# A helical minibinder against a PadR family regulator

The starting design was an 80-residue minibinder modelled with two helices lying against its target, a PadR family transcriptional regulator from Candidatus Bathyarchaeota.

Target sequence: METLKEIHIKHTRGLLDLIVLQFLNSKPMHGYQIIIEIRKTFGIYFGPSTIYPLLNSLENGGFLKSKWEINGGRPRKVYELTAMGKNLLKLTEDSLNFICRTLRKETM

Starting design: DNSEETRAERIQELIGSIESVKQIIIETKWMIEDVEDIIEEGVEDEEEEEELKELLKEDLEYIKELLEELKEELAEVLAQ

The predicted pose of the binder on its target:
Amino acid sequence: METLKEIHIKHTRGLLDLIVLQFLNSKPMHGYQIIIEIRKTFGIYFGPSTIYPLLNSLENGGFLKSKWEINGGRPRKVYELTAMGKNLLKLTEDSLNFICRTLRKETM
Amino acid sequence: DNSEETRAERIQELIGSIESVKQIIIETKWMIEDVEDIIEEGVEDEEEEEELKELLKEDLEYIKELLEELKEELAEVLAQ
């Protein structure tokens, strides 16, 4: 049967929107920084094939904006939250809190 | 007849996907170079950075395969 590690990966994948929005709420970041921060925080590798489509989707939706930066030679696309992105983060956090509170009531 | 409009929508979707995947390939290559630079500078956990490099290389090969599949699909749709 599925291990606790596999469950952790499933839950983290399901929350990637929230995780990325939260990281970008603290500071602007490029894709490499996001991948590393997820690995450091959650112990899970989500690579460019997973992270970049998410970033593109959030940007296309108006929740992120990006800018090319050149520091030390290689261009880096740095993402930051828009006002809509900060609102989405708030709504997503509230939704998760509601779910957790609801489940706790069901088990009591 | 909606088949011409549906085909045109499919073509535009495939073109957009190909453009996105090409950009992801470029940025993934830059990430691998960044990791290689970090390893050369010296790090506390070189084994962890080497593992990240190998994961990125594996992901890059997967993304290149996805690009080729998208190009083949576009060629197939265009040939209709």

On binder helix 1, Q23, I24, E27 and W30 covered a ring-rich target surface including Y52, P53, W68 and P75, while E33, D34 and D37 formed salt bridges with target R74. On helix 2, L52 and L55 lay against target Y45, and D59 hydrogen-bonded to target S49.

All structures and binding changes described here were computed rather than measured. Each variant was built on and compared with the working design, the best one so far.

## The W68 patch and the Y45 loop

Q23F was predicted to leave binding essentially unchanged. Glutamine had touched target W68, and the larger phenylalanine also reached Y52 and K77. Binder E27 lost its own contact with W68, which may have offset the gain. The replacement was not kept.

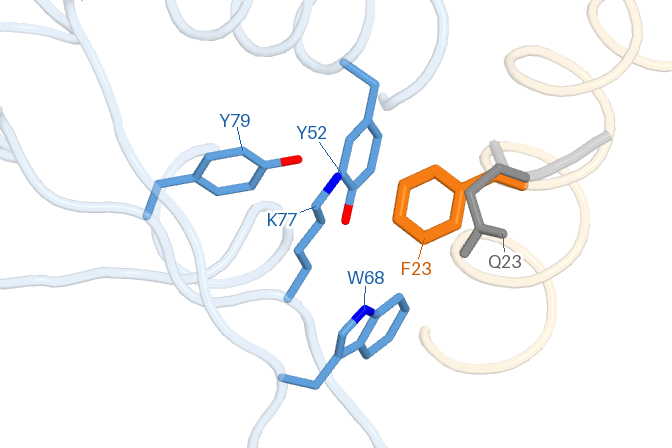
Q23F beside target Y52, W68, K77 and Y79, with the old side chain gray, the new one orange and target residues blue. Throughout, dashed lines are the polar contacts of just the one model drawn; some don't hold up in repeat predictions, and the text doesn't count them.

L55D+L56K was computed to be strongly unfavorable. The leucines had rested on target Y45 and P48, respectively, and the variant could not be placed reliably. Introducing charges against this nonpolar surface was probably costly, though neither replacement was tested alone.

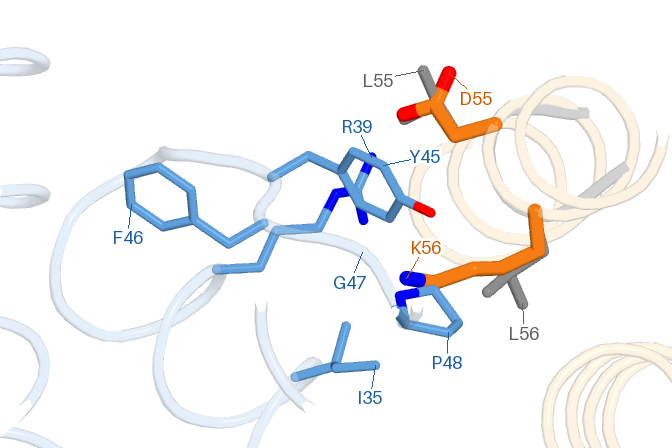
L55D+L56K laid onto the earlier design's pose, near target Y45, F46, G47 and P48.

S20L+L56V was expected to be a stronger binder and became the working design. Serine had only grazed target N56, whereas the longer leucine settled against it. Binder position 56 switched from target P48 to Y45 and stayed hydrophobic. Either change may have outweighed the losses, which included binder E27's hydrogen bond to target Y52.

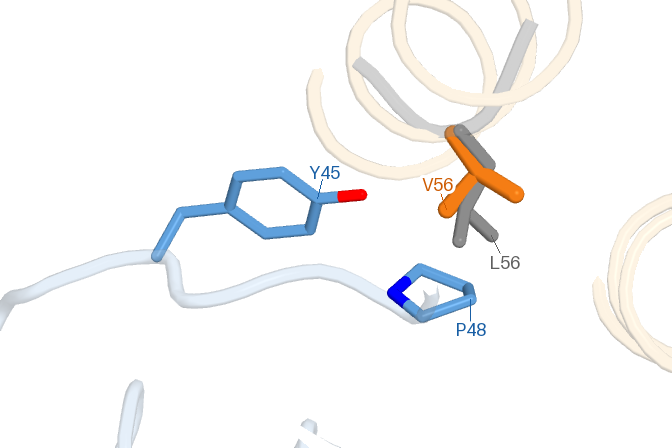
L56V with target Y45 and P48.

## Around target Y52

I24L+E27D+D34T was predicted to weaken binding greatly. Position 24 lost target P53, and the shorter acid at 27 no longer reached target W68. T34 retained a hydrogen bond to target R76 in place of salt bridges to R74 and R76. Lost reach and lost charge were both plausible causes.

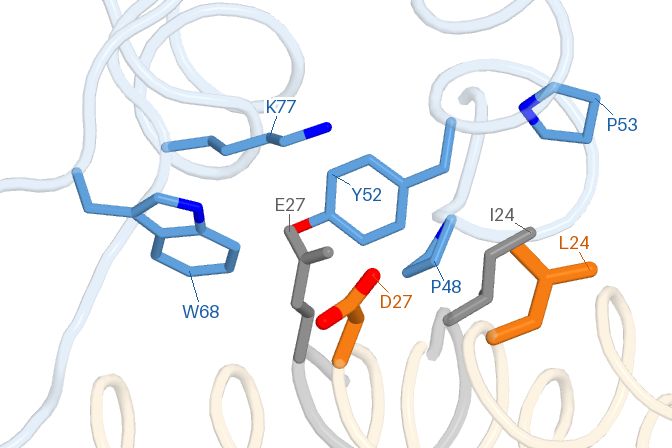
I24L and E27D among target P48, Y52, P53 and W68.

E27Q+E48P+L55I was expected to be a much weaker binder. Position 27 kept target Y52 but lost W68, as binder Q23 also lost W68. Position 48 still only brushed target R39, and 55 stayed on target Y45. Proline lacks the backbone hydrogen that helices use for bonding, so it may have disturbed helix 2.

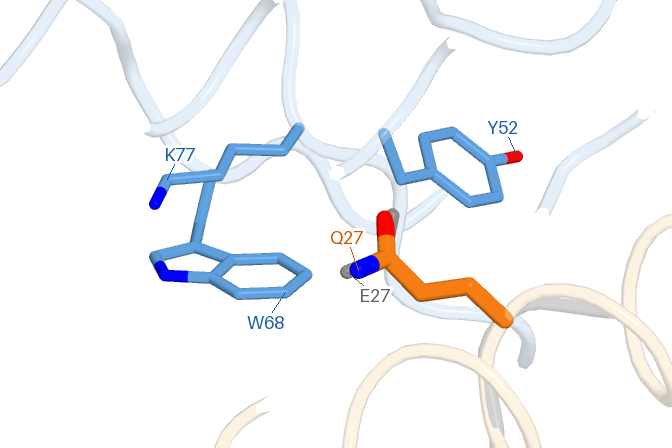
E27Q near target Y52, W68 and K77.

For I24M+L55F, the computed effect was unfavorable. Methionine kept target Y52 and P53 but gave up P48, while phenylalanine spread from target Y45 onto F46 and G47. Wider coverage of that loop apparently did not compensate for losses along helix 1, including binder Q23's contact with target W68.

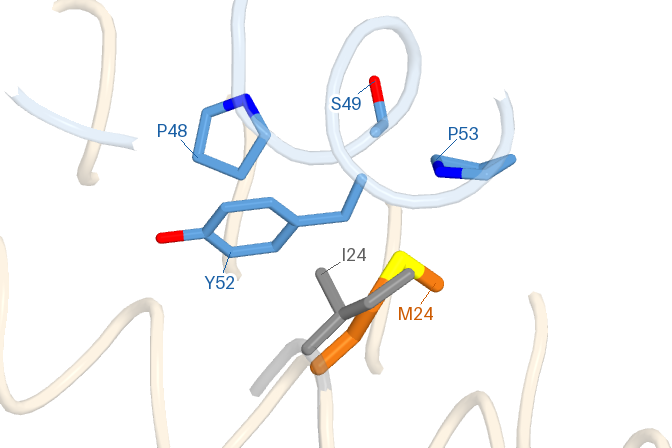
I24M beside target P48, S49, Y52 and P53.

I24M+E27D was computed to be highly unfavorable. Position 24 traded target P48 for S49. D27 gained a hydrogen bond to target Y52 but lost W68. Both variants carrying D27 fared badly, suggesting that aspartate was too short here, although neither isolated it.

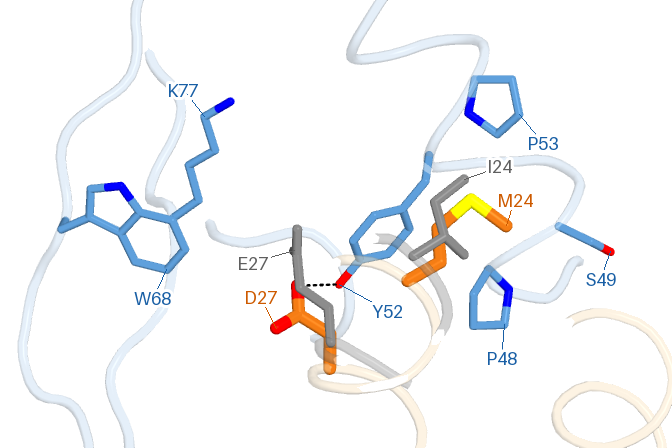
I24M+E27D with target P48, S49, Y52 and W68.

## Between target Y52 and the strands

I24M+W30Y was predicted to weaken binding. Methionine again exchanged target P48 for S49. Tyrosine held target R74 and P75, but its single ring missed W68, which tryptophan had reached.

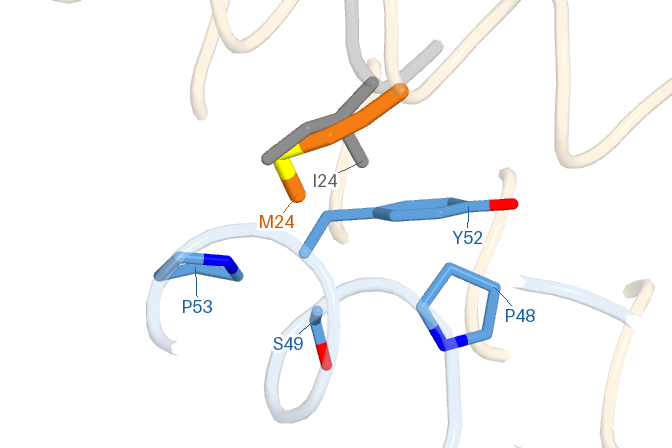
I24M against target P48, S49, Y52 and P53.

W30Y alone was expected to give a weaker binder. Y30 kept target R74 and P75, but both it and binder Q23 lost target W68. Leaving that large hydrophobic ring less covered was a likely cost.

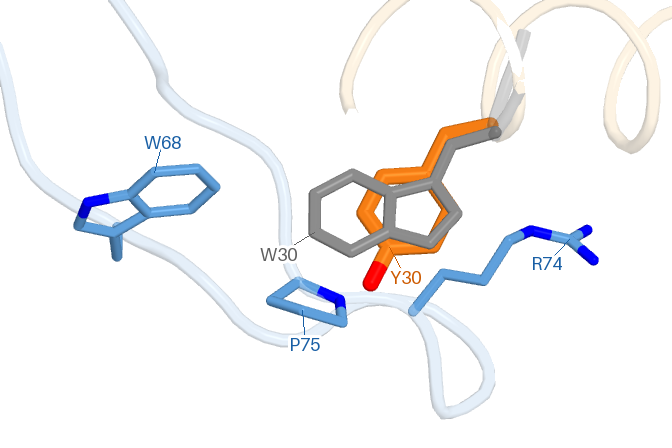
W30Y with target W68, R74 and P75.

Q23F+I24M+W30Y was predicted to strengthen binding, and all three replacements entered the working design. F23 touched target Y52, W68 and K77, where glutamine had met only W68. M24 exchanged target P48 for S49, Y30 exchanged target W68 for R76, and binder E27 regained its hydrogen bond to target Y52.

Only Q23F separated this variant from the unfavorable I24M+W30Y, yet it had made no clear difference in the starting design. Its value therefore seemed to depend on its neighbors, perhaps because it covered target W68 once position 30 no longer did.

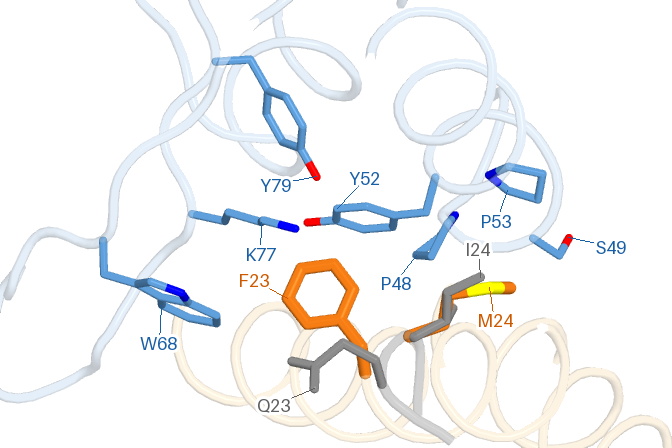
Q23F and I24M among target S49, Y52, P53, W68 and K77.

F23A was computed to be very unfavorable. Alanine kept none of the ring's contacts with target Y52, W68 and K77, and binder E27's hydrogen bond disappeared too. This single replacement supported reading F23 as an anchor.

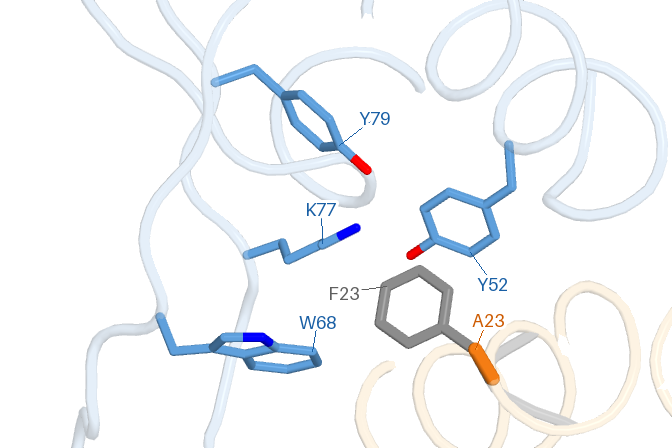
F23A beside target Y52, W68, K77 and Y79.

With F23W+E33D+I63V, binding was predicted to weaken sharply. Tryptophan retained target Y52 and W68 but lost K77, D33 preserved the salt bridge to target R74, and the smaller V63 lost target P48. The bulkier ring may have fitted poorly, but its share of the effect was not separable.

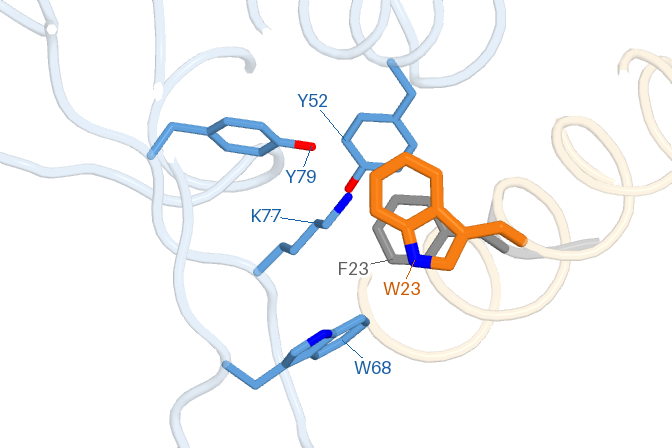
F23W beside target Y52, W68, K77 and Y79.

## Target Y45, R39 and the P75 backbone

L55I was expected to produce a far weaker binder. Both isomers touched target Y45, but binder D59 lost its contact with target G47 and its hydrogen bond to the S49 backbone, gaining one to Y45. Binder I63 also lost target P48. Isoleucine branches next to the backbone, which may have shifted how helix 2 sat.

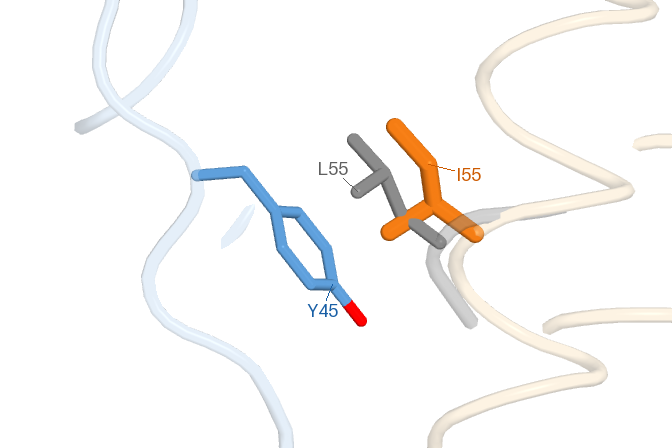
L55I against target Y45.

E27Y+E48Y+L55Y was computed to be unfavorable. Y27 reached target W68 but lost the hydrogen bond to Y52, and binder F23 lost all its target contacts, suggesting that the two rings competed for space. Y48 gave up glutamate's salt bridge to target R39, while position 55 stayed on target Y45.

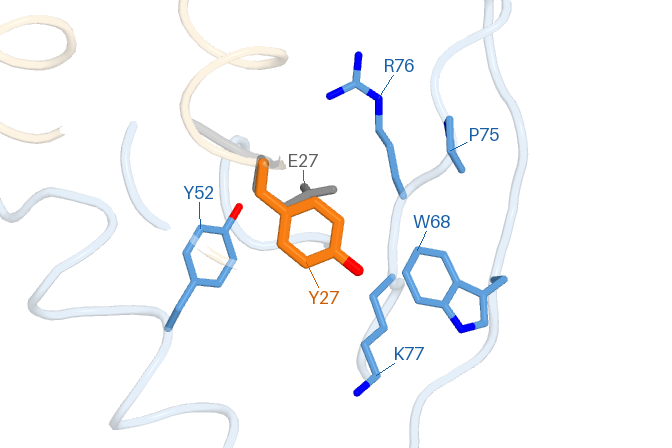
E27Y near target Y52, W68, P75 and K77.

Y30H+E48L+L52F made no appreciable difference to predicted binding and was not adopted. Histidine kept target R74 but lost P75 and R76, and L48 lost the salt bridge to target R39. F52 added target Y32, I35 and I36 to its existing partners, and binder E49 paired with R39. Gains and losses may have cancelled.

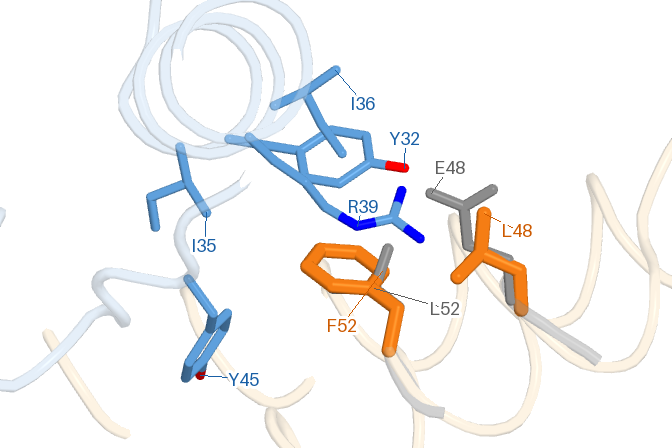
E48L and L52F with target Y32, I35, I36, R39 and Y45.

E27Q alone was computed to be favorable and joined the working design. Glutamine stayed against target Y52, but hydrogen-bonded to the backbone of target P75 instead of to that tyrosine. Its amide can donate a hydrogen bond to a backbone carbonyl, which charged glutamate cannot, a plausible source of the gain. Its earlier appearance in a much poorer variant had involved different neighbors and the company of E48P and L55I.

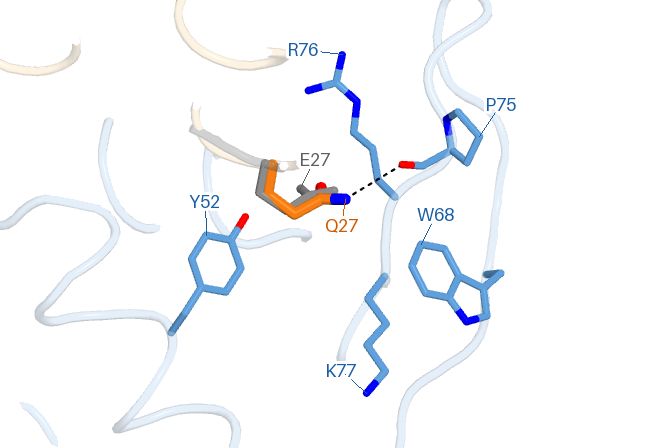
E27Q among target Y52, W68, P75, R76 and K77.

L55F was predicted to bind about as well as the working design, so leucine stayed. Either side chain lay against target Y45, and binder E48 gained some packing against target R39. Like leucine, phenylalanine is unbranched next to the backbone, possibly explaining why it was tolerated where isoleucine was not.

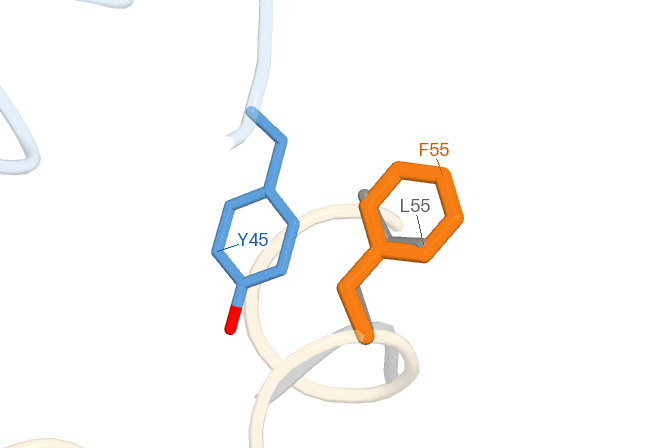
L55F against target Y45.

E13K+V21A+L55F was computed to be roughly neutral and was not carried forward. Binder positions 13 and 21 had no persistent contact with the target before or after, and F55 again took leucine's place on target Y45.

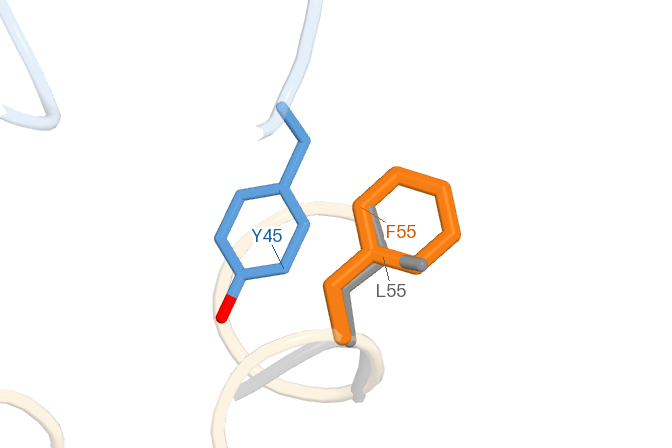
L55F beside target Y45.

## What the target wants from a binder

The best design overall carried S20L+Q23F+I24M+E27Q+W30Y+L56V and was expected to be a much stronger binder than the start, with a confidently modelled interface.

Final design: DNSEETRAERIQELIGSIELVKFMIIQTKYMIEDVEDIIEEGVEDEEEEEELKELVKEDLEYIKELLEELKEELAEVLAQ

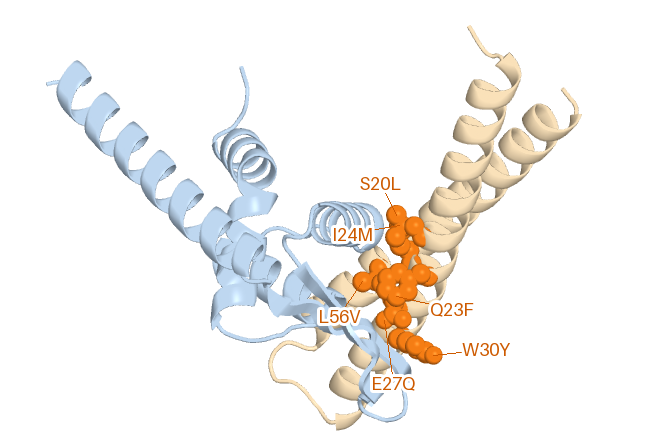
The final complex, with the target pale blue, the binder pale orange and side chains that differ from the start as orange spheres.

On binder helix 1, the predictions favored phenylalanine at 23 against target Y52, W68 and K77, and glutamine at 27 to reach the target P75 backbone. Single replacements supported both. Leucine at 20, methionine at 24 and tyrosine at 30 were favored only in combinations, the latter two only alongside F23. Binder M31 supplied nonpolar packing against target Y32 and I35, and acids at 33, 34 and 37 matched the target's R74 and R76 patch, though their individual importance was not isolated.

On helix 2, the predictions favored hydrophobic residues at 52, 55 and 56 around target Y45, with leucine or phenylalanine at 55. The favored pose also kept binder D59 hydrogen-bonded to target S49 and binder E48 paired with target R39.

The clearest things to avoid were alanine at 23, isoleucine at 55, and shrinking W30 without F23 in place. Charges at 55 and 56, proline at 48, aspartate or tyrosine at 27, tryptophan at 23 and threonine at 34 appeared only in combinations predicted to weaken binding, so the case against each was less certain.